Researcher: The target is a bacterial phosphatase, with this sequence: MQNGLIDFGQPQGCLKFYAESLNMNILFVCSRNQWRSPTAEHVFRNRQSISVRSAGTSPNAKRTVSIKDILWADQIMVMEHKHRNRLQAMFPRALQHKTILVLDIPDDYQYMDEELVGILKQCVEPHLP

The starting design is a 63-residue minibinder: VQNYSAADRENLRHLLRVVRPFLEDAQRAYASSGGDSGELRAEKRKRVERLTKHAQRIERKLQ

Modeller: All the structures and binding outcomes here are computer predictions, not measurements.

Researcher: The first step makes two substitutions in the binder's helix 1, p.Leu12Val and p.His14Ile. How does it fare?

Modeller: It scores far below the start. Leu12 rests against the target's Asp104, while His14 only grazes its Gln122 and Pro126. The variant has no reliable placement on the target. Both new side chains are beta-branched and may strain the helix, but their effects can't be separated.

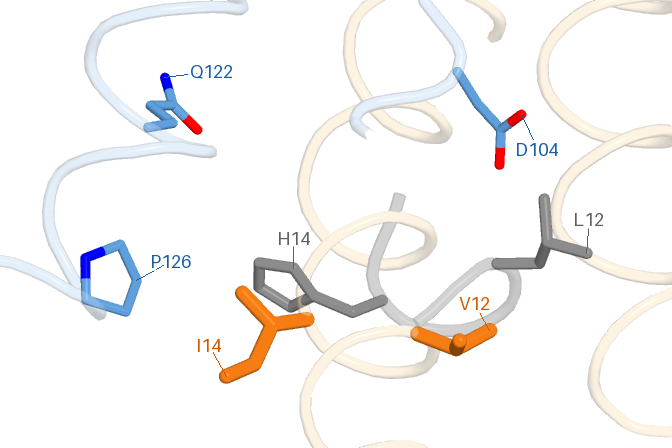
The substitutions p.Leu12Val and p.His14Ile near target Asp104, Gln122 and Pro126, with old side chains gray, new ones orange and target residues blue. Dashes in these pictures mark polar contacts in a single prediction; the text follows the consensus of the predictions, so the two can differ.

Researcher: What about p.Ala26Tyr, further along helix 1?

Modeller: That also scores far below the start. Ala26 has no consistent target contact, and the variant's position is uncertain, so contacts don't explain the drop. There may be no room for a large ring.

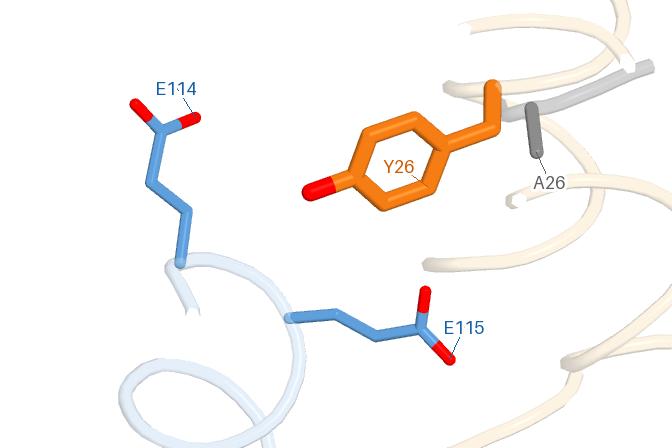
The p.Ala26Tyr site, with target Glu114 and Glu115.

Researcher: And p.Arg50Phe, in helix 2?

Modeller: It scores far below the start. Arg50 forms salt bridges with target Asp113 and Glu115, lies against Asp108 and Tyr109, and hydrogen-bonds to the Asp108 backbone. Phenylalanine offers this acidic patch neither charge nor a hydrogen-bond donor, which probably explains why no convincing complex emerges.

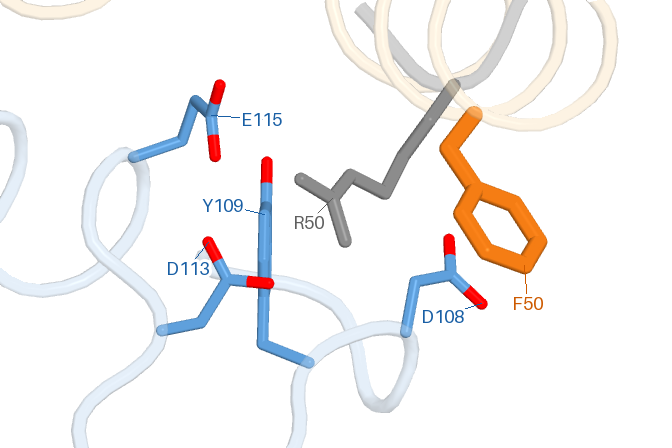
The p.Arg50Phe site, with target Asp108, Tyr109, Asp113 and Glu115.

Researcher: How does p.Leu12Ile do together with p.Arg50Asp?

Modeller: The pair scores far below the start, with no dependable pose. Aspartate would face the target carboxylates that Arg50 pairs with, so repulsion is plausible. Isoleucine may also disturb the packing on target Asp104.

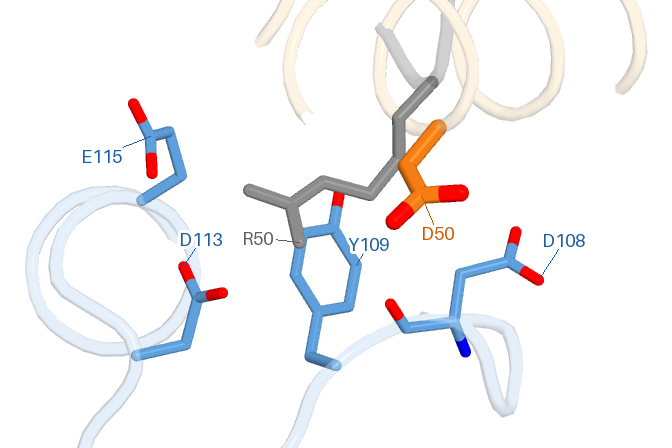
The p.Arg50Asp site, with target Asp108, Tyr109, Asp113 and Glu115.

Researcher: What does p.Asp8Thr do, early in helix 1?

Modeller: It scores above the start and becomes the working design, on which further substitutions are made. Asp8's salt bridge to target Arg84 goes, and threonine finds no lasting partner. The binder also loses the packing of Tyr4 on target His81 and of Lys61 on target Asp104. In exchange, Val19 meets target Ile119, Phe22 reaches target Glu115, and Lys53 pairs with target Asp108. The benefit may therefore be indirect.

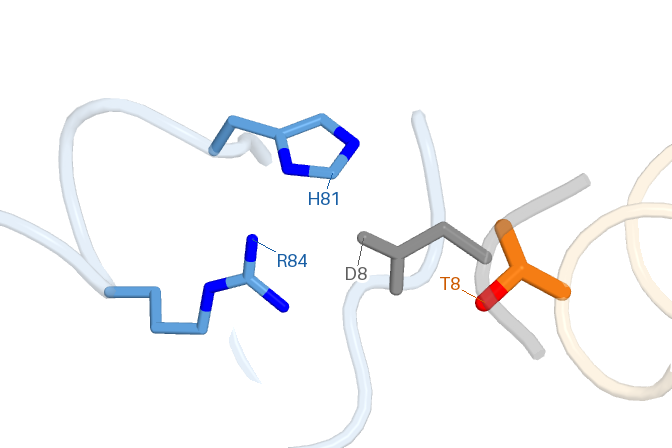
The p.Asp8Thr site, with target His81 and Arg84.

Researcher: Next is p.Phe22Ser, in helix 1.

Modeller: This scores far below the working design. The Phe22 ring covers Glu115, Gly118 and Ile119 on a target helix, where glycine's lack of a side chain presumably leaves room for it. Small, polar serine only brushes Glu115. Although binder Arg47 gains packing on that glutamate, Val18 loses target Cys123 and His54 loses target Ile105.

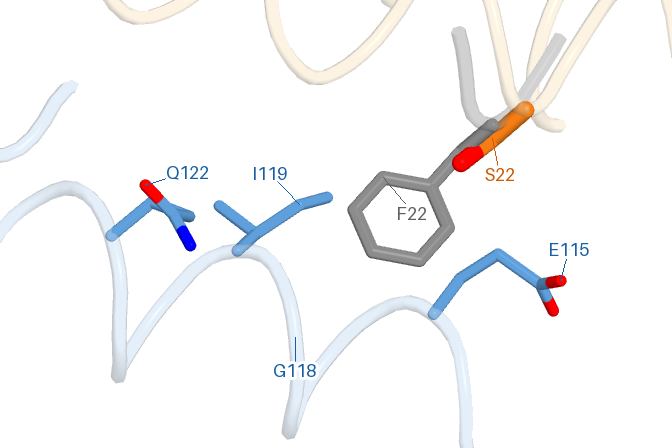
The p.Phe22Ser site, with target Glu115, Gly118, Ile119 and Gln122.

Researcher: And p.Leu15Gly, on the same helix?

Modeller: It scores far below the working design. Leu15 sits against target Asp104 and Cys123. With glycine, the binder adopts another pose, in which this position just skims target Pro129. Glycine probably costs both hydrophobic packing and helix stability.

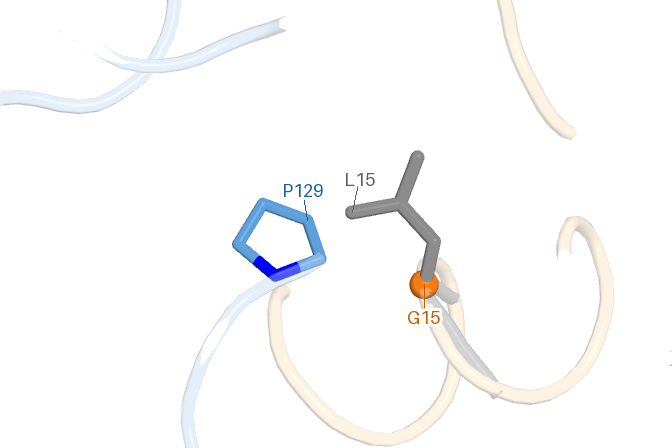
The p.Leu15Gly site near target Pro129, with the old binder overlaid on the new pose.

Researcher: What happens with p.Leu51Tyr, in helix 2?

Modeller: The variant scores far below the working design. Leu51 leans on target Glu115, and with tyrosine the binder can't be placed reliably. The ring may be too bulky here.

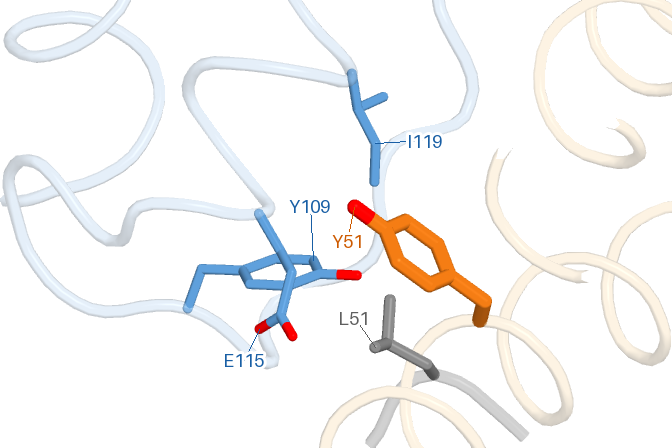
The p.Leu51Tyr site, with target Tyr109, Glu115 and Ile119.

Researcher: And p.Leu51Met at that position?

Modeller: Methionine, too, scores far below the working design. It keeps the contact with target Glu115 and adds Tyr109, but the binder shifts. Together, the two substitutions suggest that leucine's shape matters more than extra reach.

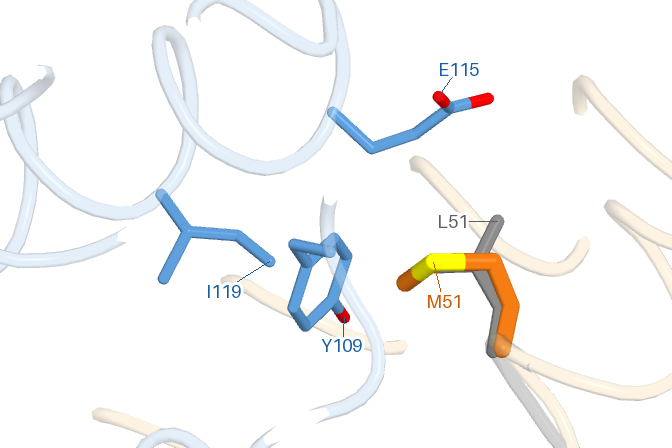
The p.Leu51Met site, with target Tyr109, Glu115 and Ile119.

Researcher: How about combining p.Phe22Thr and p.Arg50Asn?

Modeller: That combination scores far below the working design and yields no trustworthy pose. It removes both the ring lying over target Gly118 and Ile119 and the charge paired with target Asp113 and Glu115. Either loss could be enough.

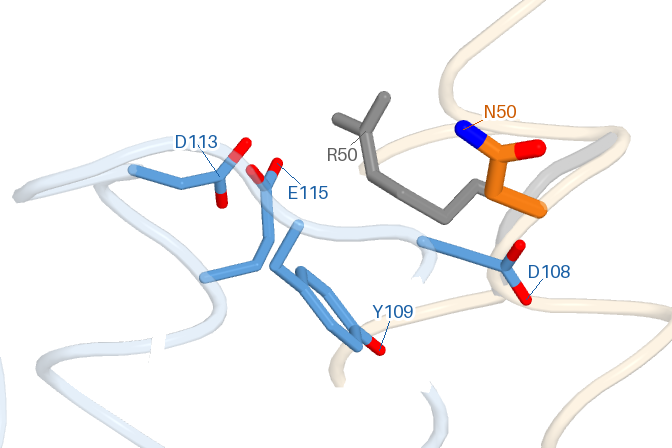
The p.Arg50Asn site near target Asp108, Tyr109, Asp113 and Glu115, with the variant overlaid on the earlier pose.

Researcher: What of p.Glu24Arg in helix 1 with p.His54Met in helix 2?

Modeller: They score far below the working design. Position 24 has no regular target partner before or after. His54, however, nestles against Ile105, Pro106 and Tyr109 in a target loop, hydrogen-bonding to Tyr109 and the Asp104 backbone. Methionine can't reproduce those bonds, and it lands on target Leu22, Asn23 and Met24 in a different pose. Losing histidine is the likelier cause, though this step doesn't isolate it.

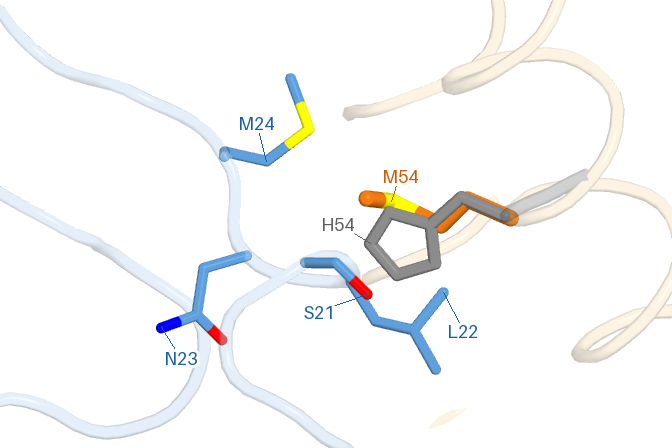
The p.His54Met site near target Leu22, Asn23 and Met24, with the old binder overlaid on the new pose.

Researcher: And p.His54Tyr alone?

Modeller: It scores far below the working design, and no clear binding position is predicted. Tyrosine is aromatic and can hydrogen-bond, but it is longer. The target loop around Pro106 seems to suit histidine's compact ring and the placement of its nitrogens.

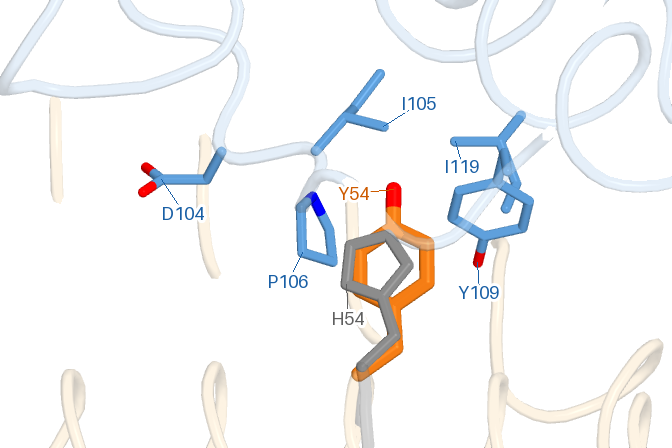
The p.His54Tyr site near target Asp104, Ile105, Pro106 and Tyr109, with the variant overlaid on the earlier pose.

Researcher: The next step pairs p.Arg47Lys with p.Lys61Asp, both in helix 2.

Modeller: The result scores far below the working design. Lys47 preserves arginine's salt bridge to target Glu115 and lies against it. Asp61, though, replaces a salt bridge to target Asp104 with two negative charges close together. That repulsion is the more plausible cause. New contacts from Tyr4 to target His81 and from His54 to target Ile119 don't compensate.

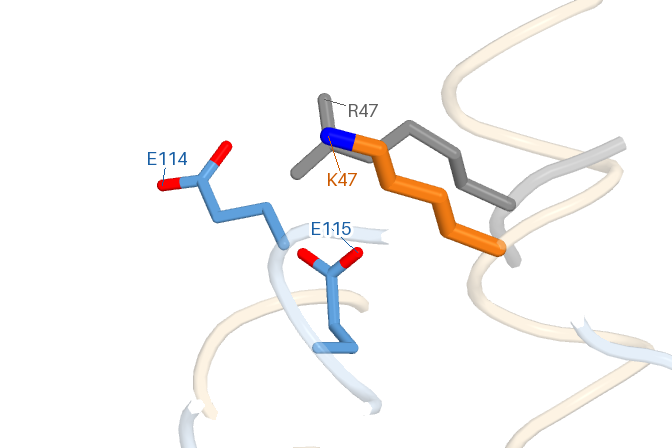
The p.Arg47Lys site, with target Glu114 and Glu115.

Researcher: How does p.Lys53Arg fare, also in helix 2?

Modeller: It scores above the working design and is carried forward alongside Thr8. Both residues form a salt bridge with target Asp108, and arginine actually loses lysine's packing there. Its guanidinium group may pair better with the carboxylate, but the contacts alone don't explain the gain.

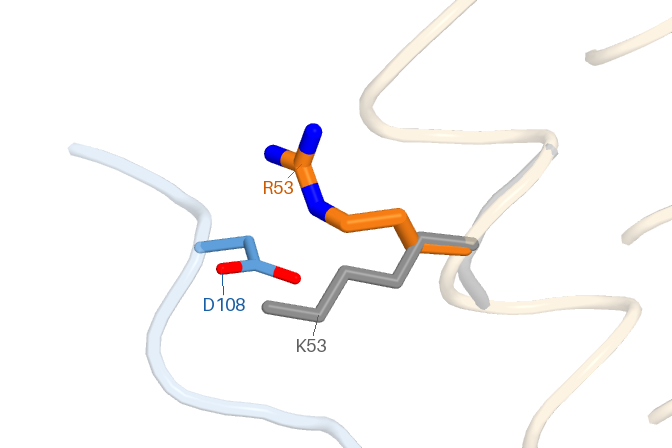
The p.Lys53Arg site, with target Asp108.

Researcher: What about p.Phe22Val?

Modeller: Valine scores far below the new working design. It still touches target Glu115 but no longer reaches Gly118 or Ile119. Taken with serine, this suggests the position needs size as well as hydrophobicity.

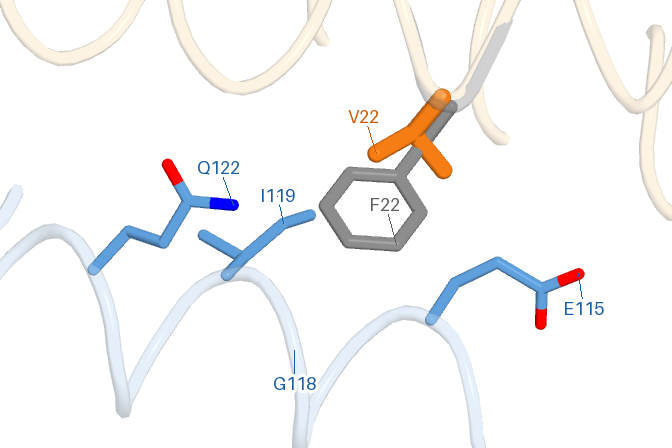
The p.Phe22Val site, with target Glu115, Gly118, Ile119 and Gln122.

Researcher: And two tyrosines, p.Leu15Tyr and p.Arg50Tyr?

Modeller: Together they score far below the working design, leaving the pose unresolved. Tyr15 may crowd the space leucine fills by target Asp104 and Cys123, while Tyr50 lacks the charge to pair with target Asp113 and Glu115.

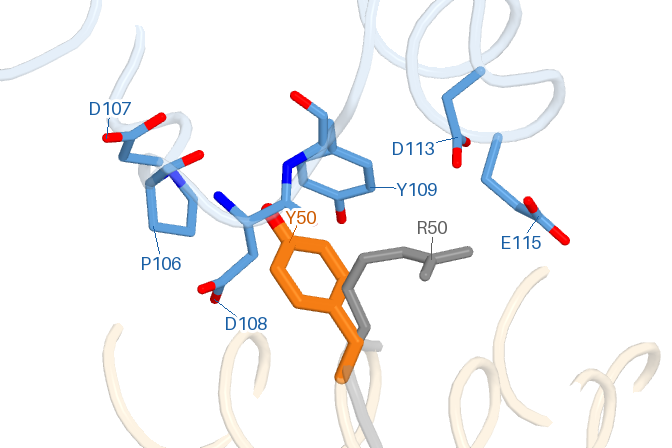
The p.Arg50Tyr site near target Asp108, Tyr109, Asp113 and Glu115, with the variant overlaid on the earlier pose.

Researcher: What comes of p.Asn11Gln with p.His14Phe, in helix 1?

Modeller: This variant scores far below the working design. Asn11 only grazes target Leu101 and His127, but His14 now hydrogen-bonds to the backbone of target Gln122 and rests on Cys123. Neither replacement holds a contact. The binder shifts, and its Leu12, Val19 and Leu51 lose target Asp104, Ile119 and Tyr109, respectively. Neither substitution can be singled out.

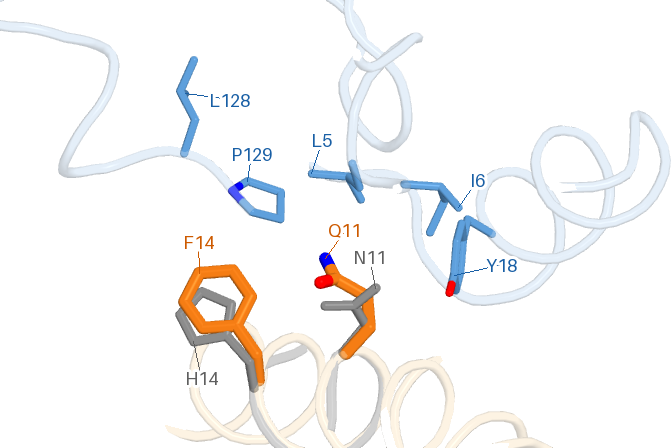
The p.Asn11Gln and p.His14Phe sites with target Leu5, Ile6, Tyr18, Leu128 and Pro129, the old binder overlaid on the new pose.

Researcher: How about p.His14Arg with p.Arg53Lys?

Modeller: That scores far below the working design. Arg14 loses histidine's contacts with target Gln122 and Cys123, and Val19 parts from target Ile119. Lys53 keeps the salt bridge to target Asp108 and regains its packing. Restoring lysine undoes an earlier gain, but the size of the drop suggests Arg14 also costs something.

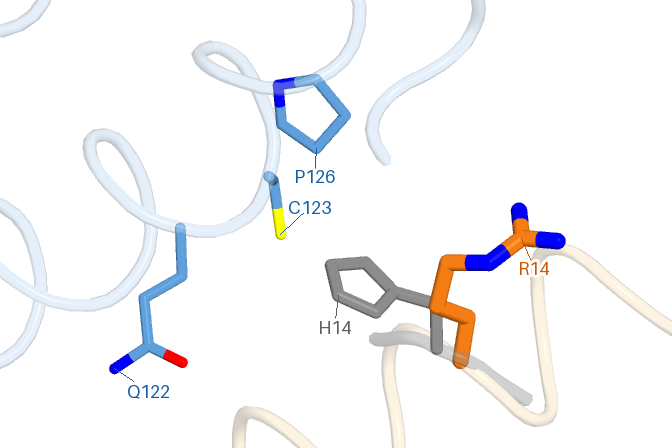
The p.His14Arg site, with target Gln122, Cys123 and Pro126.

Researcher: And p.Thr8Asp with p.His14Phe?

Modeller: This pair scores above the working design, and both are kept. Asp8 restores the salt bridge to target Arg84. Phe14 gives up the hydrogen bond to target Gln122 but stays against Cys123. Elsewhere, Asn11 gains a hydrogen bond to the backbone of target Val102, Leu15 trades target Asp104 for Leu103, Phe22 trades target Glu115 for Gln122, and Val19 loses target Ile119. Threonine was favored at position 8 earlier, and Phe14 fared poorly alongside Gln11, so the effects appear to depend on context, and neither earns the credit alone.

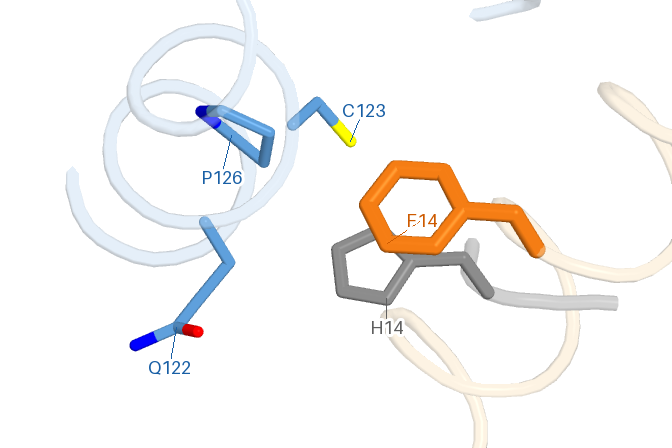
The p.His14Phe site, with target Gln122, Cys123 and Pro126.

Researcher: Which design ranks highest overall?

Modeller: That one, which scores far above the start and has a confidently predicted interface. With position 8 back to aspartate, it differs from the start only by p.His14Phe and p.Lys53Arg: VQNYSAADRENLRFLLRVVRPFLEDAQRAYASSGGDSGELRAEKRKRVERLTRHAQRIERKLQ

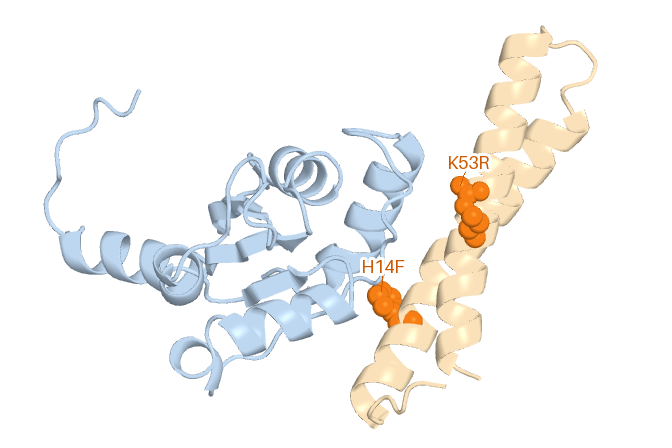
The final complex, with the target pale blue, the binder pale orange and the side chains from p.His14Phe and p.Lys53Arg as orange spheres.

Researcher: What does this target want from a binder?

Modeller: The predictions favor a hydrophobic face on helix 1. That means a large ring at position 22 over target Gly118 and Ile119, with Leu15 and Val18 around target Cys123. Phe14 suits that face when accompanied by Asp8 and Asn11.

On helix 2, they favor positive side chains facing the target's acids: Arg50 for Asp113 and Glu115, and arginine over lysine at position 53 for Asp108. Binder Arg47, Arg57 and Lys61 add modelled salt bridges, though none is varied alone. Histidine is preferred at position 54, where it hydrogen-bonds to the target loop, and leucine at 51.

The predictions argue against shrinking binder residues 15 or 22, putting bulky rings at 26, 51 or 54, removing the positive charge at 50, and probably placing an acid beside target Asp104.